Substitutions in a nanobody modelled against a Streptomyces sigma factor

The target is a sigma factor from Streptomyces, or possibly one domain of it: MTSDEALIRTLYAEHGKALLSYATRLSGDREVAEDVVQETLIRAWRQPEAMANPAMSRRGWLLTVVRDTVIDRFRAEPARSR

The starting nanobody, numbered sequentially rather than by an antibody scheme, is: QVQLQESGGGLVQAGGSLRLSCAASGGITNFPIMGWFRQAPGKEREFVAASVRSDGSTYYADSVRGRFTISRDNAKNTVYLEMNSLKPEDTAVYYCAAVLLPVTDRRNPRRYYFWGQGTQVTVSS

A model of the two together, with the target as the first chain:
Amino acid sequence: MTSDEALIRTLYAEHGKALLSYATRLSGDREVAEDVVQETLIRAWRQPEAMANPAMSRRGWLLTVVRDTVIDRFRAEPARSR
Amino acid sequence: QVQLQESGGGLVQAGGSLRLSCAASGGITNFPIMGWFRQAPGKEREFVAASVRSDGSTYYADSVRGRFTISRDNAKNTVYLEMNSLKPEDTAVYYCAAVLLPVTDRRNPRRYYFWGQGTQVTVSS
């Protein structure tokens, strides 16, 4: 298991329930919330300096990313190009 | 960064066989679910097969069941699609895809966050 994989799994173990709960409240849809949490953890993985920054709590930052991700998905209207 | 690289596509006669490979590399290689999707010209992307790492479960679209076999080599971070008894309607670009977290709806392409670039499979009649 790479250190990147370990980080993602640790974040999910520590914060996943809170992130899912918040995402579900914001989106009203559990499947959307699961997708949002996955995207949130990927964003965290891509920004490790934000996760290491003592000026912001890790959970607070993750919850902010959840909110922003739900907002972005809402703006992007699900007129899927299939 | 994460890369999914497909290989093994090509031109084959109806009734023939091909084996597709998808190697995962980069920062994340050990995905809970890896799968295959395909898209024919003018059609929507459709589910083909998925493999679950934790218990080795496999899932197939009805149109390919009995003809296609998905398998994994976890030591190589690679998923395979063995395609037998190929038909012209199997002609499509085949995409490898992966999910970062365990999910129950493995057939929905929206659940897959990581995607390969695709490999063309053409089955001549």
């Amino acid at each position: 298991m790479t250190s990147d994989e370990a980080l993602i799994r640790t974040l999910y173990a520590e914060h996943g329930k809170a992130l899912l709960s918040y995402a579900t409240r914001l989106s009203g849809d559990r499947e959307v919330a699961e997708d949002v949490v996955q995207e949130t953890l990927i964003r965290a993985w891509r920004q490790p300096e934000a996760m290491a920054n003592p000026a912001m709590s890790r959970r607070g930052w993750l919850l902010t990313v959840v909110r922003d991700t739900v907002i972005d998905r809402f703006r992007a209207e699900p007129a899927r190009s299939r | 960064q994460v890369q999914l690289q497909e290989s093994g596509g090509g031109l084959v006669q109806a009734g023939g066989s091909l084996r597709l490979s998808c190697a995962a590399s980069g920062g994340i290689t050990n995905f809970p679910i890896m799968g295959w999707f395909r898209q024919a010209p003018g059609k929507e992307r459709e589910f083909v097969a998925a493999s679950v790492r934790s218990d080795g479960s496999t899932y197939y679209a009805d149109s390919v069941r009995g003809r296609f076999t998905i398998s994994r080599d976890n030591a190589k971070n690679t998923v395979y699609l063995e395609m037998n008894s190929l038909k012209p309607e199997d002609t499509a670009v085949y995409y490898c895809a992966a999910v970062l977290l365990p999910v129950t709806d493995r057939r929905n392409p929206r659940r897959y966050y990581f995607w390969g670039q695709g490999t063309q499979v053409t089955v001549s009649s």

All structures and effects described here come from computation and not from experiment.

The binder bearing I28N in CDR1, with R110T and R111L in CDR3, is predicted to engage the target less tightly than the starting design does. Neither molecule settles into a reliable binding geometry, so no contact explains the difference. The starting design remains the parent, the best design so far and the one on which the next mutant is built.

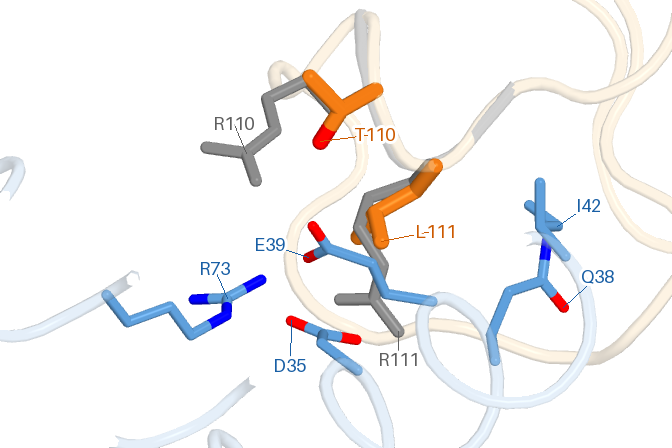
R111L and R110T near target D35, Q38, E39, I42 and R73, with the old binder laid onto the new pose; old side chains are gray, new ones orange and target residues blue. Only one of the repeated predictions is pictured each time, with dashes for its possible hydrogen bonds; the text follows the consensus of the predictions, so the two can differ.

Once I28V, R110K and Y113I are introduced, the computed interaction weakens. The first two substitutions are conservative, while the third removes an aromatic ring from CDR3. The binder's placement is still uncertain, and none is kept.

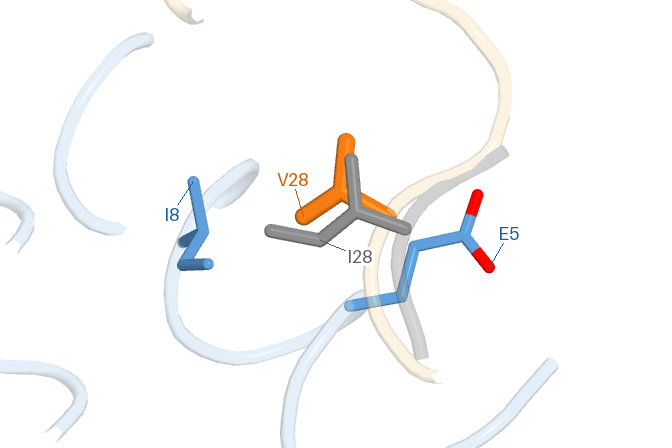
I28V near target E5 and I8, with the old binder superposed on the new pose.

The pair I28T and Y113N appears detrimental to predicted binding. Both put smaller, polar side chains in place of bulky ones, but without a dependable model of the complex their effects cannot be traced. The parent stands.

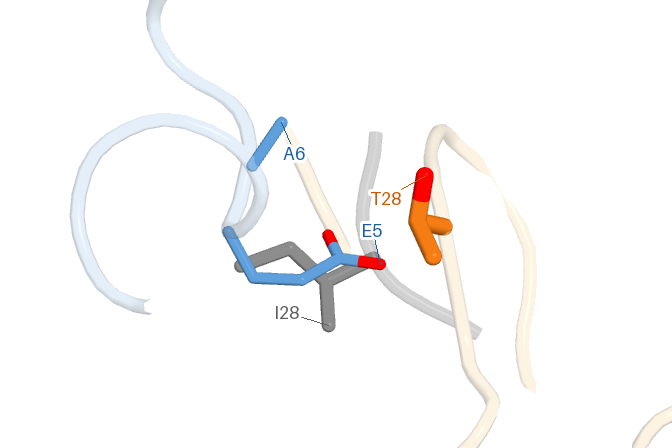
I28T near target E5 and A6, with the old binder superposed on the new pose.

The binder bearing Y113E and F114M is expected to hold the target less tightly than the parent does. The end of CDR3 loses adjacent aromatic rings and acquires a negative charge. No trustworthy arrangement emerges, and the mutant is set aside.

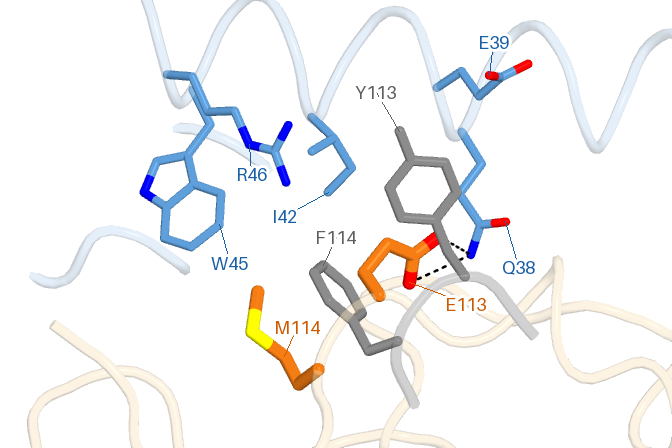
Y113E and F114M with target Q38, E39, I42, W45 and R46.

With G27Y and L101M in place, the modelled interaction weakens. Tyrosine adds bulk at a flexible point in CDR1, and methionine replaces a branched side chain in CDR3. Again there are no reliable contacts to interpret, and neither is retained.

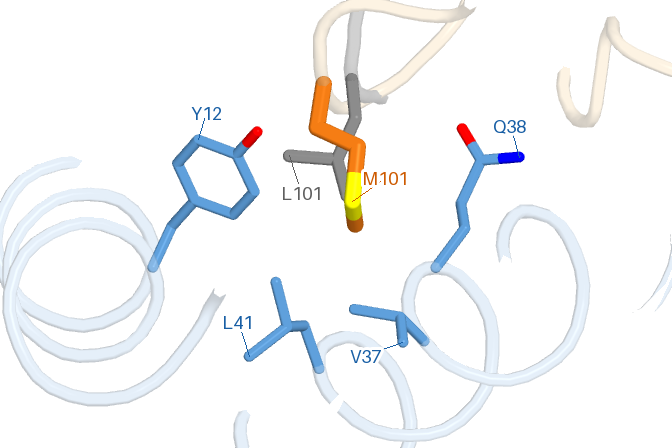
L101M with target Y12, V37, Q38 and L41.

V103I alone appears inconsequential for predicted binding. It lengthens a CDR3 side chain by one carbon and leaves the binder's position as uncertain as before. The parent is unchanged.

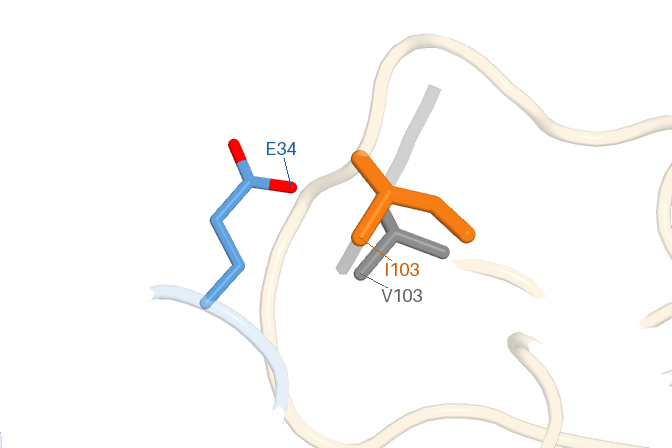
V103I beside target E34.

The binder bearing V103I, R106K and Y113K, all in CDR3, is predicted to engage the target far more tightly than the parent does. A well-defined complex now appears. Binder K113 forms salt bridges with target D35 and E39 and packs against Q38 and I42, though it also lies near the target's positively charged R73. Lysine suits such a site, since its hydrocarbon stem can rest on a helix while its charged tip reaches the carboxylates. Binder I103 only grazes target E34 and Q38, and K106 has no persistent partner. The contacts point toward K113, although this mutant does not separate the three substitutions. It becomes the parent.

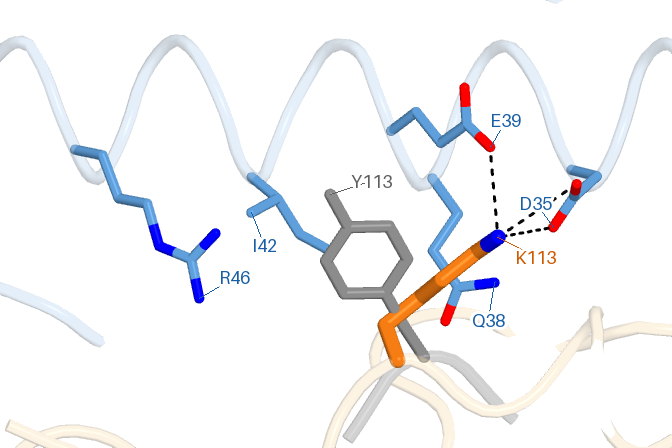
Y113K with target D35, Q38, E39, I42 and R46.

Once G27Y and K113R are introduced, the computed interaction weakens sharply. In the parent, the backbone of binder G27 hydrogen bonds to target T2 and K113 pairs with the acidic patch; the mutant has no defined binding geometry. Arginine preserves the charge, so the cause may be its broader tip, the bulk of tyrosine at 27, or both. The parent stays.

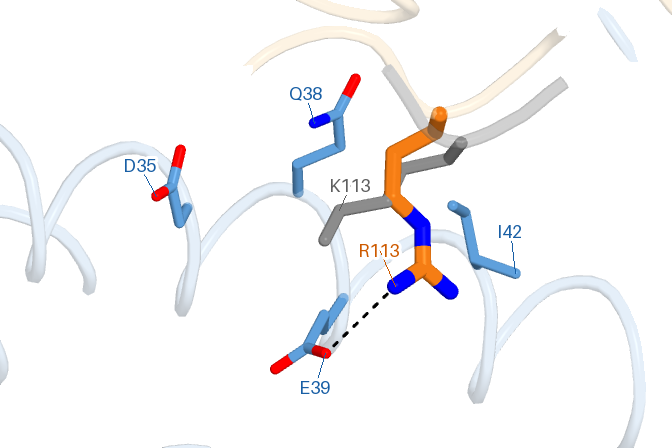
K113R with target D35, Q38, E39 and I42.

The combination of V99T, I103L and K113F appears strongly detrimental to predicted binding. The complex again becomes ill defined. Binder V99 and I103 only brush the target in the parent, whereas phenylalanine at 113 cannot replace the salt bridges to target D35 and E39. That is a likely cause, though not an isolated one, and all three are dropped.

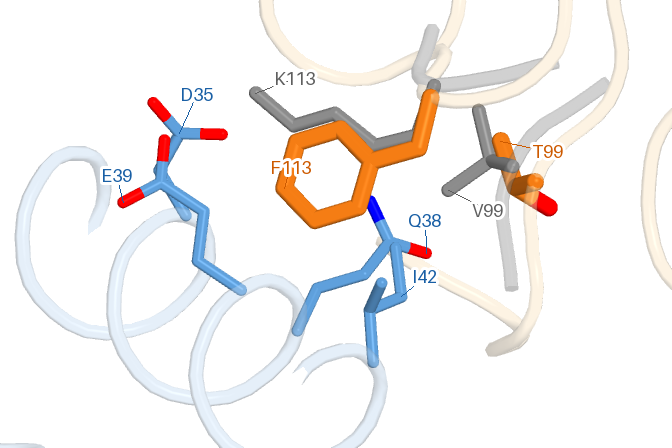
K113F and V99T with target D35, Q38, E39 and I42.

The binder bearing only the reversion K113Y is expected to hold the target far less tightly than the parent does. Tyrosine rests against target E39, without the salt bridges or the packing on Q38 and I42. The rest of CDR3 also changes partners: P102 leaves target Y12, T104 loses contacts with E31 and E34, and binder R111 pairs with those glutamates instead. This single substitution establishes the importance of K113, which seems both to complement the local charge and to position the loop. Lysine is retained.

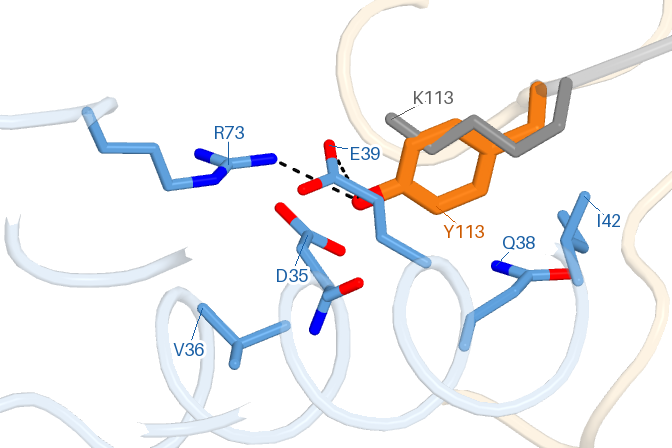
K113Y with target D35, V36, Q38, E39, I42 and R73.

When P102G and I103F are introduced, the modelled interaction weakens greatly. Phenylalanine packs on target E34 and Q38 more fully than isoleucine does, but glycine gives up the proline's contact with target Y12. Binder T104 again loses contacts with E31 and E34, while R111 moves to E31. Exchanging the most rigid residue for the most flexible may loosen the loop, or the new ring may displace it. Neither is kept.

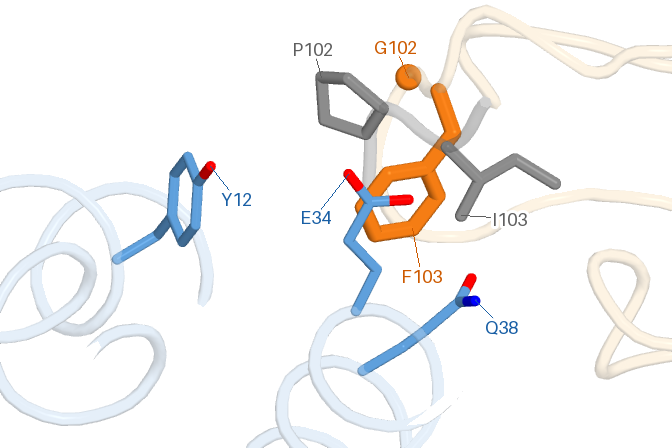
I103F and P102G with target Y12, E34 and Q38.

Together, I28Y, D105R and R110W appear highly detrimental to predicted binding. Locally, each looks reasonable. Binder Y28 keeps the packing on target I8 and W45 and adds E5, R105 turns a repulsion with target E31 into a salt bridge, and W110 lies against target D35 where arginine sat close to R73. However, binder K113 loses its salt bridge to D35, T104 leaves E31, and the L100 backbone releases target R9. The new contacts may come at the expense of better ones, and the parent stands.

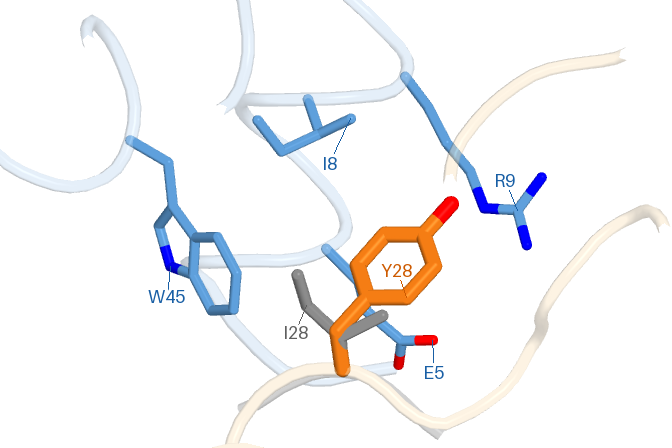
I28Y with target E5, I8, R9 and W45.

The binder bearing N30V, V99N and L100I is predicted to engage the target much less tightly than the parent does. Binder N99 gains a hydrogen bond to target Q38, and I100 packs on I8, Q38 and I42 as leucine does. Yet the backbone at both 30 and 100 loses its hydrogen bonding to target R9, binder R111 trades its backbone bond to Q38 for contacts with E31, and T104 leaves E31. Valine and isoleucine branch close to the main chain and might distort the loops, but no single cause is identifiable. The mutant is discarded.

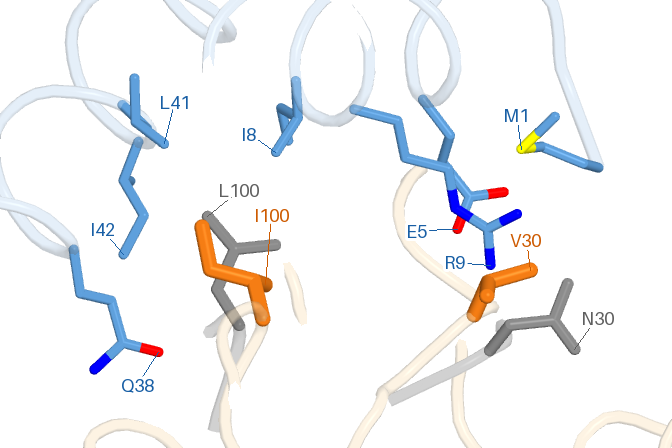
L100I and N30V with target M1, E5, I8, R9, Q38, L41 and I42.

Once G26L, N30H and R110N are introduced, the computed interaction falls steeply. Binder L26 loses glycine's slight contact with target T2. H30 hydrogen bonds to target E5 but lacks the backbone bonds that asparagine makes to E5 and R9, while N110 just reaches target D35. Farther away, binder F114 comes off target W45 and T104 off E31. The changes in CDR1 may be shifting the whole binder, and none of the three is carried forward.

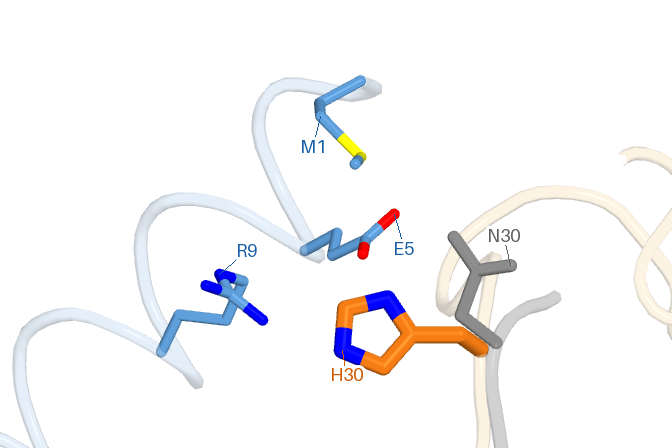
N30H with target M1, E5 and R9.

R111K appears detrimental to predicted binding. Binder R111 packs on target D35 and forms a salt bridge with it. Lysine keeps the backbone hydrogen bond to Q38 but pairs with E31 and E34 instead, while binder T104 loses its packing on E31 and L100 its packing on Q38. Where the charge sits evidently matters, perhaps because a side chain drawn toward E31 competes with T104. Arginine stays.

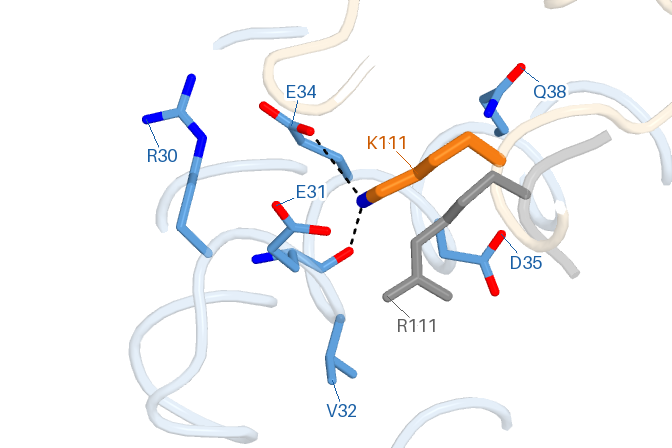
R111K with target R30, E31, V32, E34, D35 and Q38.

The binder bearing F114M is expected to hold the target far less tightly than the parent does. Binder F114 packs against target I42 and W45, and with methionine in its place the complex can no longer be modelled reliably. Hydrophobicity alone seems insufficient here; a flat, rigid ring probably fits this surface in a way that a flexible chain cannot. Phenylalanine is retained.

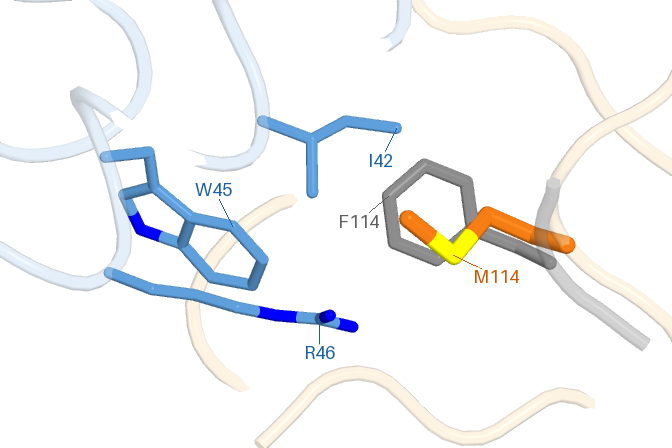
F114M with target I42, W45 and R46.

With D105Q and F114W in place, the modelled interaction weakens considerably. Binder Q105 replaces the repulsion from target E31 with a hydrogen bond and packing. The larger ring of W114, however, keeps target I42 but loses W45, while binder I28 leaves I8 and T104 leaves E31. Tryptophan may be too large for the site, although its effect is not separated from that of glutamine. The parent is unchanged.

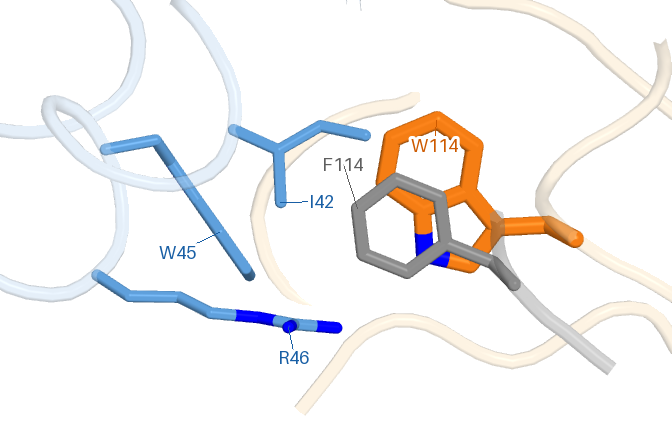
F114W with target I42, W45 and R46.

V99P appears beneficial to predicted binding. Like valine, proline makes only glancing contact with target Q38. Binder T29 gains a hydrogen bond to target E5, while I28 loses its packing on I8 and the N30 and L100 backbones release R9, so those R9 bonds seem dispensable. The contacts do not readily explain the gain; proline may hold the base of CDR3 in a favorable shape. This mutant becomes the parent.

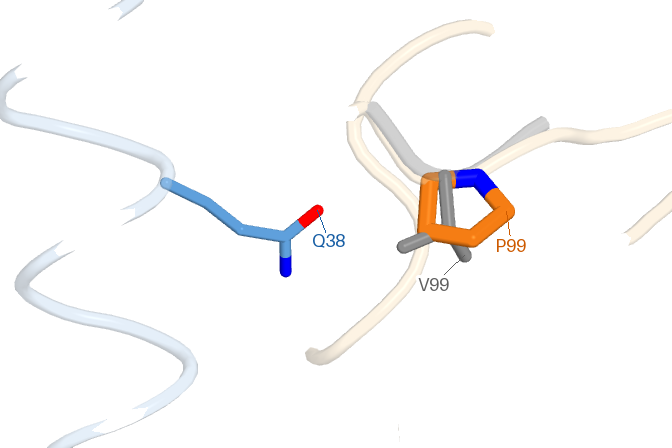
V99P beside target Q38.

The binder bearing G27A and R110M is predicted to engage the target more tightly than the parent does. Binder A27 keeps the backbone hydrogen bond to target T2 and adds packing on D4. Neutral M110 lightly touches target D35 and removes a positive charge near R73, although binder R111 now approaches that arginine. Binder I28 regains target I8, while T29 loses its new bond to E5 and F114 its packing on I42. Better packing and reduced repulsion are both plausible explanations, and both substitutions are kept.

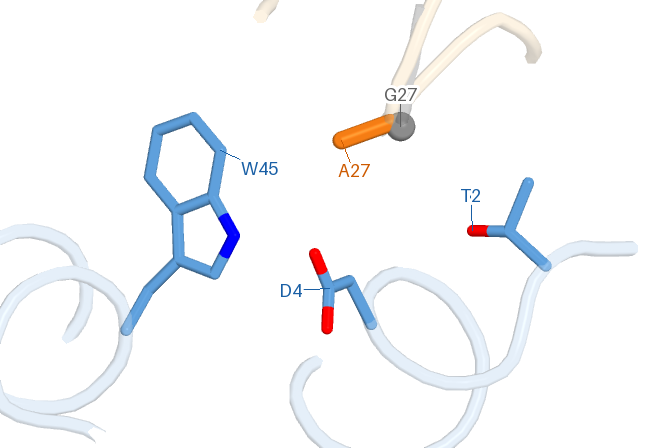
G27A with target T2, D4 and W45.

This last mutant is the best design overall. It carries G27A, V99P, V103I, R106K, R110M and Y113K, forms a well-defined modelled complex, and is predicted to bind far better than the starting nanobody: QVQLQESGGGLVQAGGSLRLSCAASGAITNFPIMGWFRQAPGKEREFVAASVRSDGSTYYADSVRGRFTISRDNAKNTVYLEMNSLKPEDTAVYYCAAPLLPITDKRNPMRYKFWGQGTQVTVSS

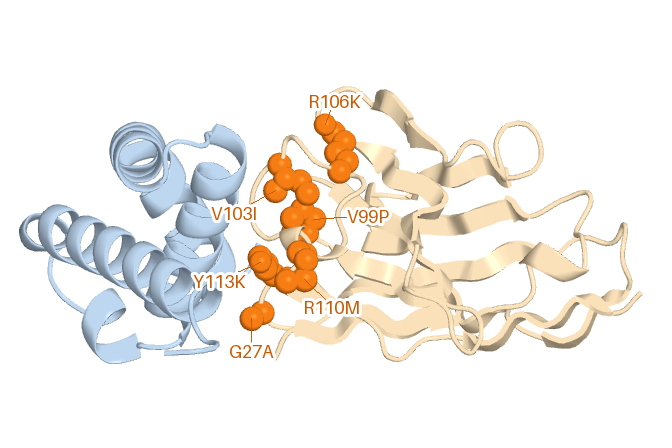
The whole final complex, with the target pale blue, the binder pale orange and the side chains that differ from the start as orange spheres.

The predictions favor a binder that combines a precisely placed positive charge with close hydrophobic packing. The clearest requirements are lysine at binder position 113, facing target D35 and E39, and phenylalanine at 114, against target W45. Arginine is preferred to lysine at 111, where it lies on target D35 and bonds to Q38 through its backbone. Proline is preferred to valine at 99.

The rest of the interface is supported more by modelled contacts than by single substitutions. In CDR3, the aliphatic L100 and L101 together cover target I8, Y12, V37 and L41 and hydrogen bond to Q38 through their backbones. Binder P102 rests on target Y12, and the small, polar T104 meets E31 and E34. In CDR1, the small A27 fits against target T2 and D4, hydrophobic I28 packs on I8 and W45, and T29 and N30 hydrogen bond to E5. Framework V2 adds to the packing on target W45. A neutral methionine at 110 is favored, at least alongside A27.

The predictions argue against tyrosine at 113, methionine at 114, and combinations that bring large side chains into CDR1 or remove the proline at 102. They also disfavor changes that pull binder T104 off target E31 or draw residue 111 toward it. On this target, a new salt bridge or hydrogen bond often accompanies weaker predicted binding when it displaces contacts already in place.